# Fitting a minibinder to ribosomal protein uL23

The binder covers a patch of bacterial large ribosomal subunit protein uL23 where β-strands lie beside a helix. Arginines and lysines share this surface with valines, a tyrosine and exposed backbone. The 92-residue minibinder meets it with its third and fourth helices.

Target: MKQVIKAPLITEKNTYHNAAGVYVFEVDLKSSKTEVKAAVEKNFKVKVDSVRTSVCRGHSKQTKFGLTKVAYWKKAYVKLAEGEKIALFEGV

Starting binder: SNPYNMTLSEVVLFEKSEIEKLIDRGLIILPETQKVLDSVDGTDTDKDIEDLFDTMQSLLDTAYENGQDEFLDEIDDLQLQLFIYVEIAEAQ

The two are predicted to dock like this:
Amino acid sequence: MKQVIKAPLITEKNTYHNAAGVYVFEVDLKSSKTEVKAAVEKNFKVKVDSVRTSVCRGHSKQTKFGLTKVAYWKKAYVKLAEGEKIALFEGV
Amino acid sequence: SNPYNMTLSEVVLFEKSEIEKLIDRGLIILPETQKVLDSVDGTDTDKDIEDLFDTMQSLLDTAYENGQDEFLDEIDDLQLQLFIYVEIAEAQ
């Protein structure tokens, strides 16, 4: 079964934007904006206004040969409807 | 740079100028990506928003492939800024 939402991306900069109702997630590389919207709404019981995705690479990963860049990954920018919050980002 | 008073047309032109500053500092841009960026003129904002996101995705790929790691965070910041500023302008 495909898991669309892999992890929240909790950084100082991303947390700053949470006050604007914008949340950032790592998502399954094959997921669409529609699948991300549905997964966020279902997993966190919130309404989502919009989603954008970005395919990224260049993450460094520690290996026995030193640091190496990892394969493609996808992040999603998610705007929640007014008044919605995801407490996970606030508790970190 | 005041998102509360920007129209969508002003948002896309602002983000275009921010990308151009990165290119002036040496961020590599492919000719086909430059053509897309050049076409952003604020008249068809739905198209321009998609073109800017597509441009930023291409710039991430190109920067990674050419080892321009110093620009990766800046492009990520512009993607997030574009998403936020569009949401603010649409909420007006």

Every structure and outcome here is computed, by predicting the complex and assessing its interface, and none is measured. Each mutant is compared with the template, the best design so far.

## Helix 3 and the target's arginines

If we introduce Tyr64Leu into the binder, does predicted binding go down?

Result: Yes, it drops sharply. Tyr64 rests against target Arg57 and Lys69, while the mutant cannot be placed reliably. A broad ring probably supports those long side chains better than leucine does.

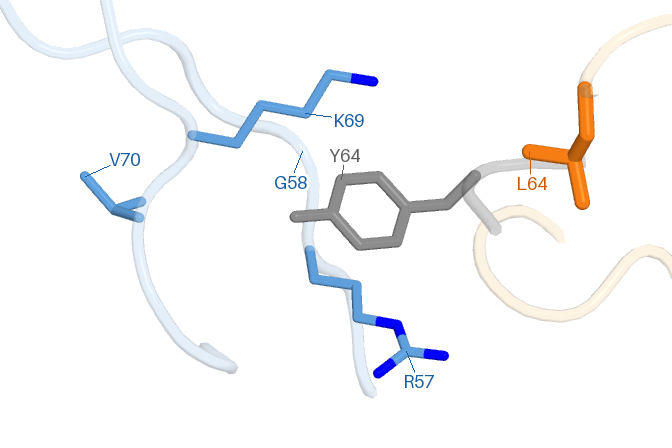
Tyr64Leu overlaid on the template's pose, with the old side chain gray, the new one orange, and target residues, including Arg57 and Lys69, blue. Throughout, dashed lines are the polar contacts of just the one model drawn; the text goes by what most predictions agree on, which may be fewer bonds.

Up, down or flat: where does Glu50Gln send modelled binding?

Result: Far down. Glu50 forms a salt bridge with target Arg52. Glutamine is similar in shape but neutral, and gives no dependable complex, suggesting that the charge matters.

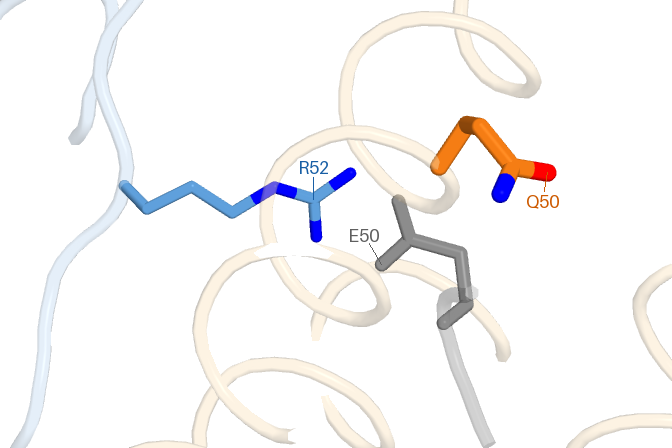
Glu50Gln overlaid on the template's pose beside target Arg52.

Suppose Glu50Val were present. Would we expect a poorer binder?

Result: Yes, a poorer one. Valine cannot pair with the charge of target Arg52, and the binder's placement becomes uncertain.

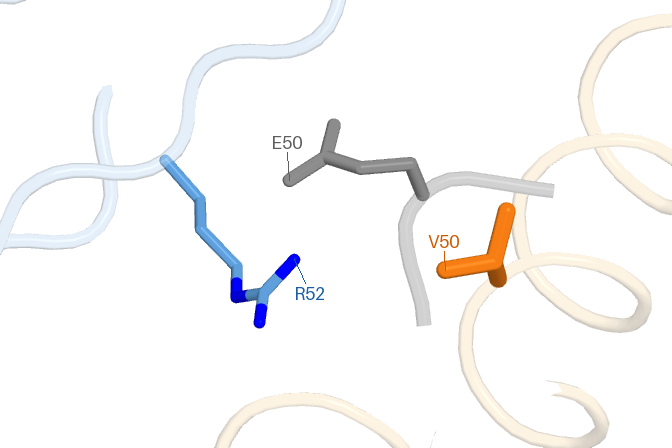
Glu50Val beside target Arg52.

Does Gln57Phe weaken or strengthen the predicted grip?

Result: It weakens it. Binder Gln57 lies against target Val55 and hydrogen-bonds to its backbone. Phenylalanine's side chain cannot make that bond, which may be why no convincing complex emerges.

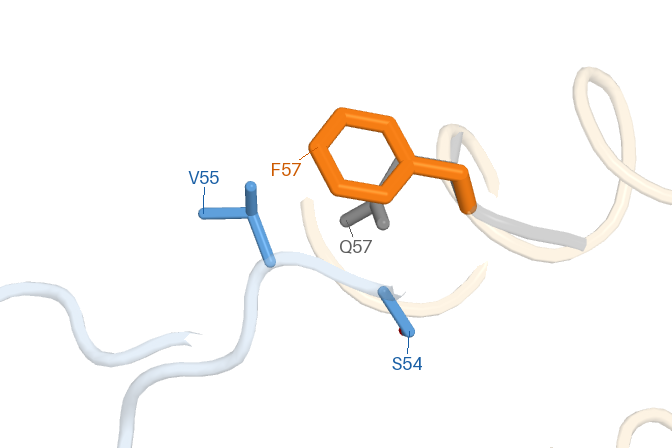
Gln57Phe overlaid on the template's pose near target Ser54 and Val55.

What does Ile49Asp do to computed binding strength?

Result: It decreases it. Ile49 only grazes target Arg52, yet the mutant has no well-defined placement. So faint a contact does not explain the loss.

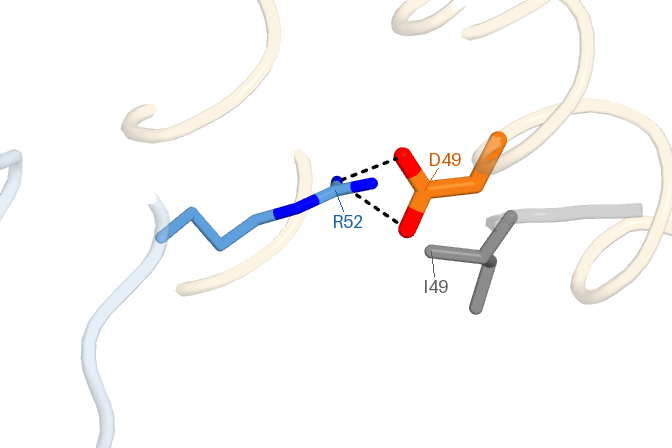
Ile49Asp near target Arg52.

Is the Ile49Glu mutant predicted to bind more strongly?

Result: No, more weakly. The longer acid also leaves the complex uncertain. Being near target Arg52 is apparently not enough to make a negative charge useful.

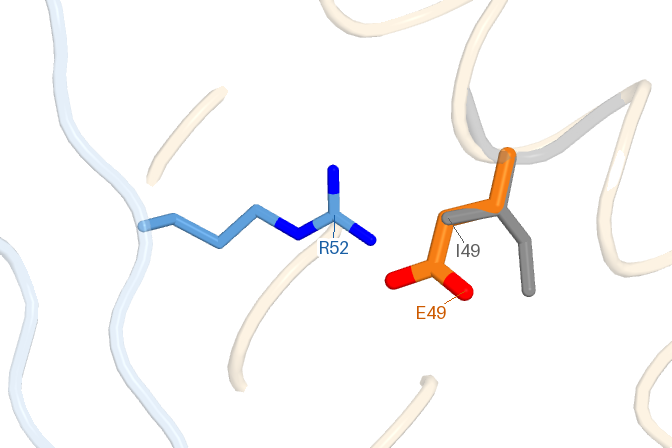
Ile49Glu overlaid on the template's pose near target Arg52.

If we introduce Glu50Leu, does modelled binding fall?

Result: Yes, it falls. No reliable arrangement is found. Like glutamine and valine, leucine lacks the charge for a salt bridge with target Arg52, the likely common cause.

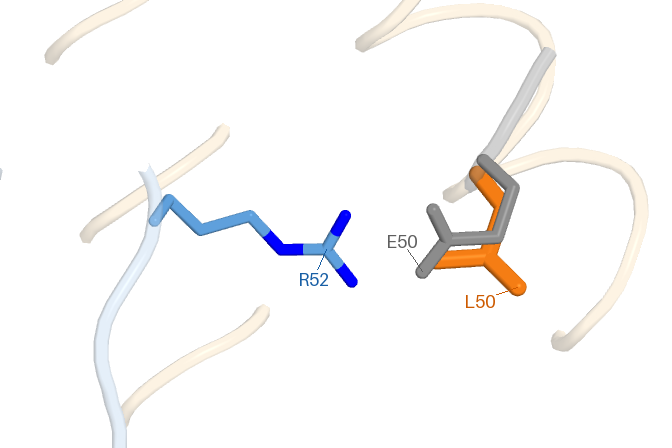
Glu50Leu overlaid on the template's pose beside target Arg52.

Up, down or flat: how does predicted binding respond to Phe53Trp?

Result: Up, and this mutant becomes the template. Phe53 leans on target Arg52. Tryptophan keeps that contact, reaches target Thr53 and Tyr77, and hydrogen-bonds to the Thr53 backbone. Its larger ring system and NH donor plausibly account for the gain. Nearby, binder Asp76 gains a salt bridge to target Lys13 and a hydrogen bond to target Tyr77, while binder Gln79 loses contact with that tyrosine.

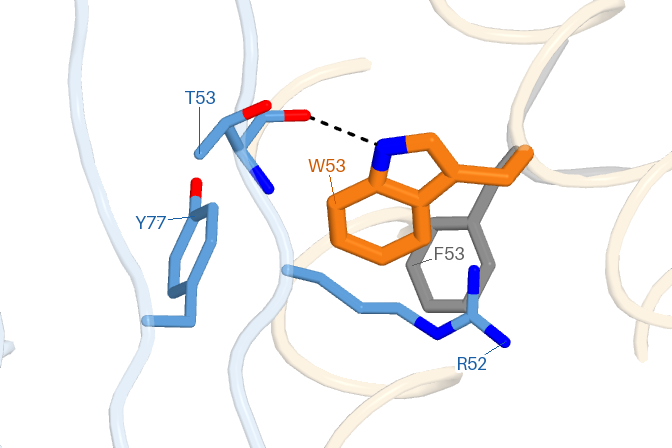
Phe53Trp with target Arg52, Thr53 and Tyr77.

Suppose this template carried Tyr64Arg. Would it be a poorer binder in the model?

Result: Yes, a poorer one. Arginine keeps the contact with target Arg57 and adds a hydrogen bond to its backbone. Elsewhere, binder Asp77 settles against target Lys13, but binder Asp76 loses its links to target Lys13 and Tyr77. Those losses, or extra positive charge near a basic surface, may outweigh the gains.

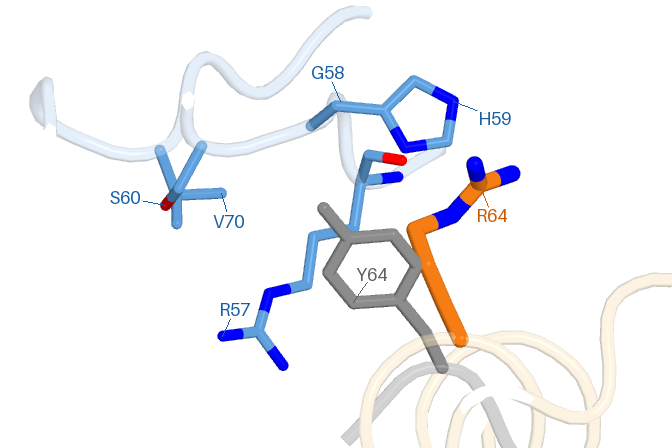
Tyr64Arg near target Arg57, Gly58, His59 and Ser60.

Would Glu50Asp loosen or tighten the computed grip?

Result: It tightens it, and the substitution joins Trp53 in the template. The salt bridge to target Arg52 survives, and binder Asp77 comes to rest against target Lys13. The shorter acid may hold the bridge in a better geometry, though the contacts do not establish this.

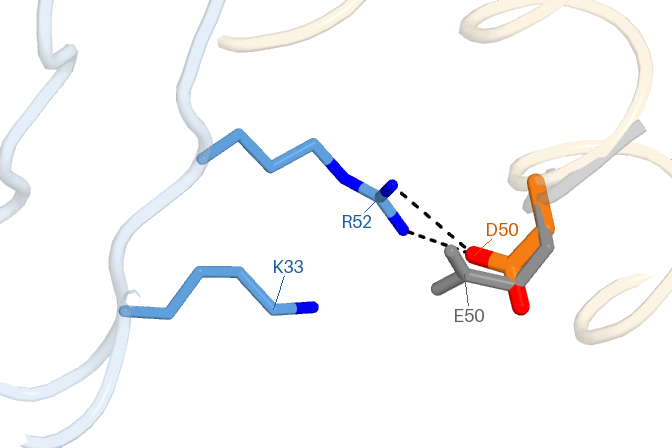
Glu50Asp with target Lys33 and Arg52.

## Helix 4 across the target's sheet and helix

What is the impact of Leu80Arg on predicted binding strength?

Result: It decreases. Leu80 sits against target His17 and Tyr77. Arginine keeps those contacts, touches target Lys13 and hydrogen-bonds to target Asn14, but brings its positive charge close to target Lys13 and Lys75. Binder Asp77 also stops packing against Lys13. Repulsion probably costs more than the new bond returns.

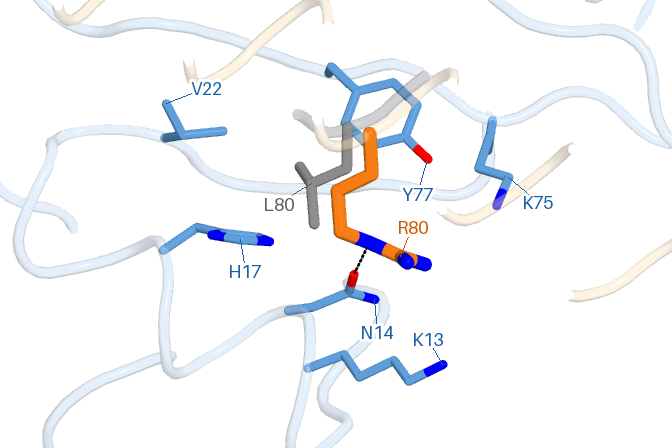
Leu80Arg among target Lys13, Asn14, His17, Lys75 and Tyr77.

Is Phe83Ile expected to make a stronger binder?

Result: No, a far weaker one. Phe83 spreads across target Val22, Arg52, Tyr77, Val78 and Lys79. The smaller, branched isoleucine probably cannot cover this patch, and the mutant finds no trustworthy fit.

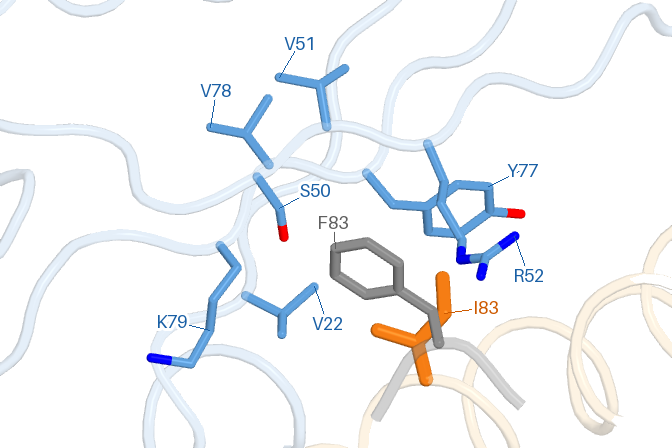
Phe83Ile with target Val22, Arg52, Tyr77, Val78 and Lys79.

If we introduce Ile84Pro, does computed binding drop?

Result: Yes, steeply. Ile84 touches target His17 and Val22, whereas the mutant's placement is unresolved. Proline lacks the backbone NH that a helix relies on, so it may distort helix 4.

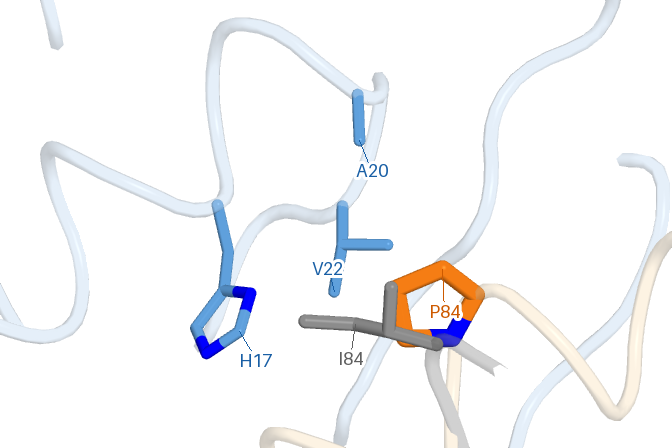
Ile84Pro near target His17, Ala20 and Val22.

Up, down or flat: which way does Gln79Met move modelled binding?

Result: Up, so the template now carries Met79 alongside Asp50 and Trp53. A hydrogen bond to target Ser54 gives way to packing against the same residue. Gln79 lost its contact with target Tyr77 when Trp53 arrived, and a flexible nonpolar chain may suit the remaining space better.

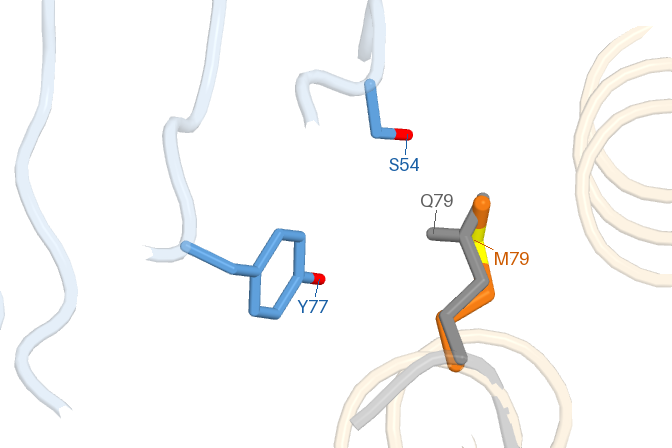
Gln79Met with target Ser54 and Tyr77.

## The exposed strand and the helical rim

Suppose the binder carried Gln57Glu. Would its predicted binding be poorer?

Result: Yes, much poorer. In this template, Gln57 hydrogen-bonds to target Ser54 and the Val55 backbone while resting on Val55. Glutamate merely brushes that strand, and binder Tyr64 loses contact with target Cys56. The likely reason is that a charged carboxylate, unlike an amide, cannot donate a hydrogen bond.

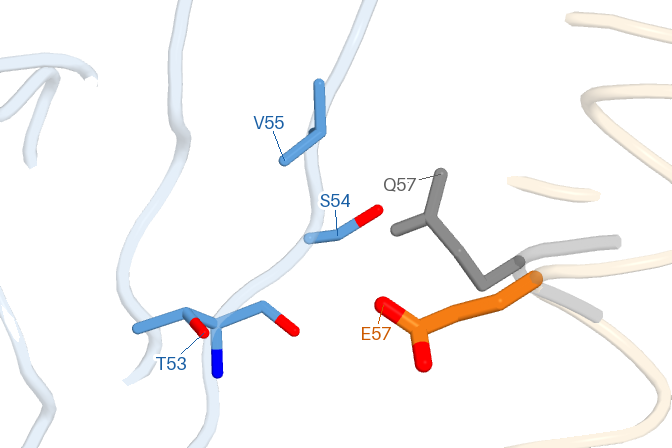
Gln57Glu beside target Thr53, Ser54 and Val55.

On the current template, does Gln57Phe weaken or strengthen the modelled grip?

Result: It weakens it greatly, again leaving no credible complex. The substitutions adopted since do not appear to compensate for removing the amide that bonds to target Ser54 and Val55.

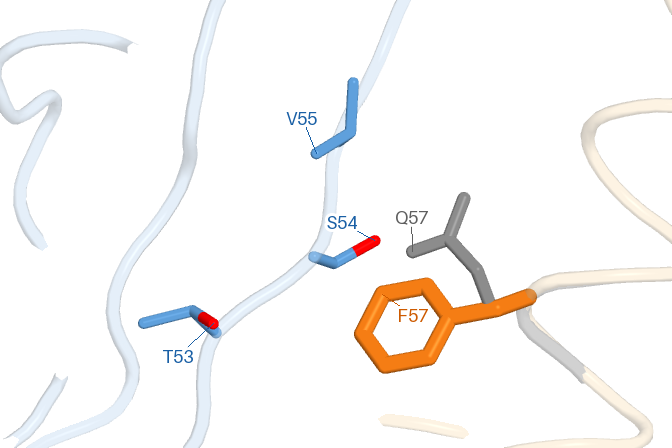
Gln57Phe overlaid on the template's pose beside target Thr53, Ser54 and Val55.

How does Ile84Trp affect computed binding strength?

Result: It is essentially unaffected, and the template keeps Ile84. Tryptophan stays against target His17 and trades target Val22 for Tyr16, apparently an even exchange.

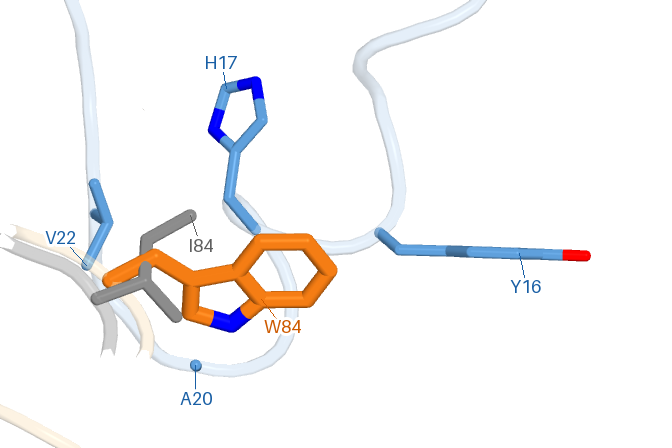
Ile84Trp with target Tyr16, His17, Ala20 and Val22.

Is the Gln57Leu mutant a stronger binder in the prediction?

Result: No, a much weaker one. Leucine touches target Ser54 but loses glutamine's hydrogen bonds and its contact with target Val55. Binder Met79 also comes away from Ser54. Nonpolar contact seems a poor substitute for the amide here.

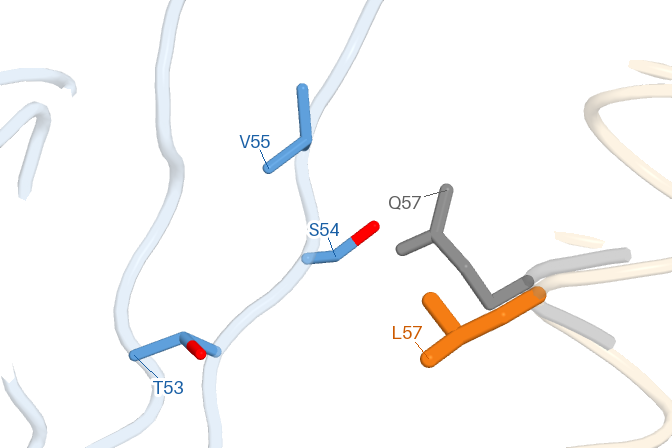
Gln57Leu beside target Thr53, Ser54 and Val55.

If we introduce Trp53Tyr, does predicted binding go down?

Result: Yes, a long way. Tyrosine still leans on target Arg52 but loses target Thr53 and Tyr77, including the hydrogen bond to the Thr53 backbone. Its contacts resemble phenylalanine's, suggesting that tryptophan's particular shape and donor position matter.

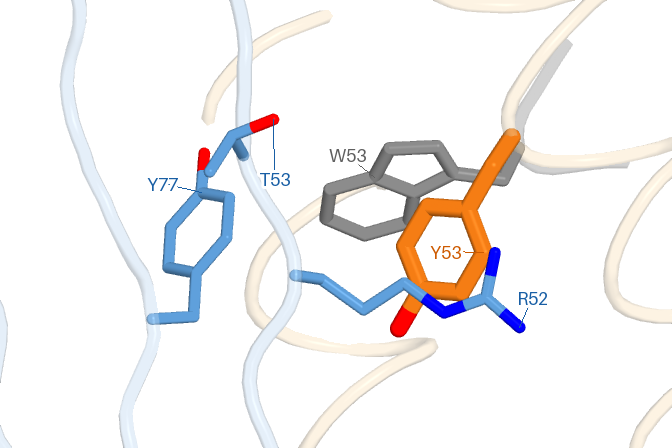
Trp53Tyr with target Arg52, Thr53 and Tyr77.

## The whole interface

The best design of the series is Glu50Asp/Phe53Trp/Gln79Met. Its interface is modelled with confidence, and it is predicted to bind far better than the starting binder.

Final binder: SNPYNMTLSEVVLFEKSEIEKLIDRGLIILPETQKVLDSVDGTDTDKDIDDLWDTMQSLLDTAYENGQDEFLDEIDDLMLQLFIYVEIAEAQ

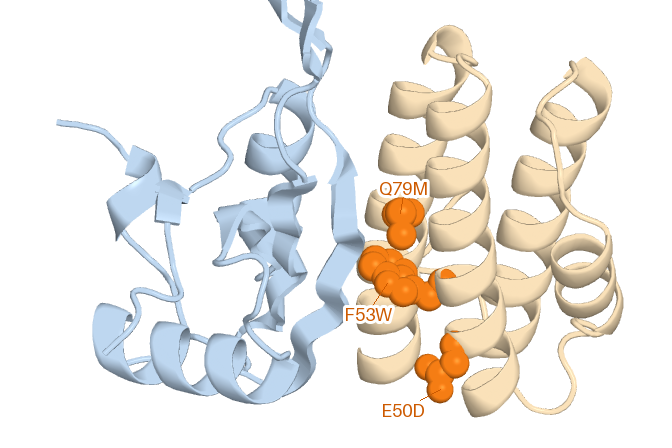
The final complex, with the target pale blue, the binder pale orange and the Glu50Asp/Phe53Trp/Gln79Met side chains as orange spheres.

On helix 3, the predictions favor an acid at position 50, preferably aspartate, facing target Arg52. They favor tryptophan at 53 and glutamine at 57, both hydrogen-bonding to the target's strand backbone, and tyrosine at 64 against target Arg57.

On helix 4, they favor nonpolar side chains: methionine at 79, leucine at 80, phenylalanine at 83, and isoleucine or tryptophan at 84. Around these core positions, binder Glu65, Asp76 and Asp77 pair with target Arg57, Lys75 and Lys13 respectively, and binder Glu87 hydrogen-bonds to target Ser50, although no mutant tests these acids.

The predictions argue against neutralizing binder position 50, placing an acid at 49, shrinking the side chains at 53 or 83, replacing the amide at 57, putting proline at 84, or bringing arginine to 64 or 80, where it faces an already positive surface.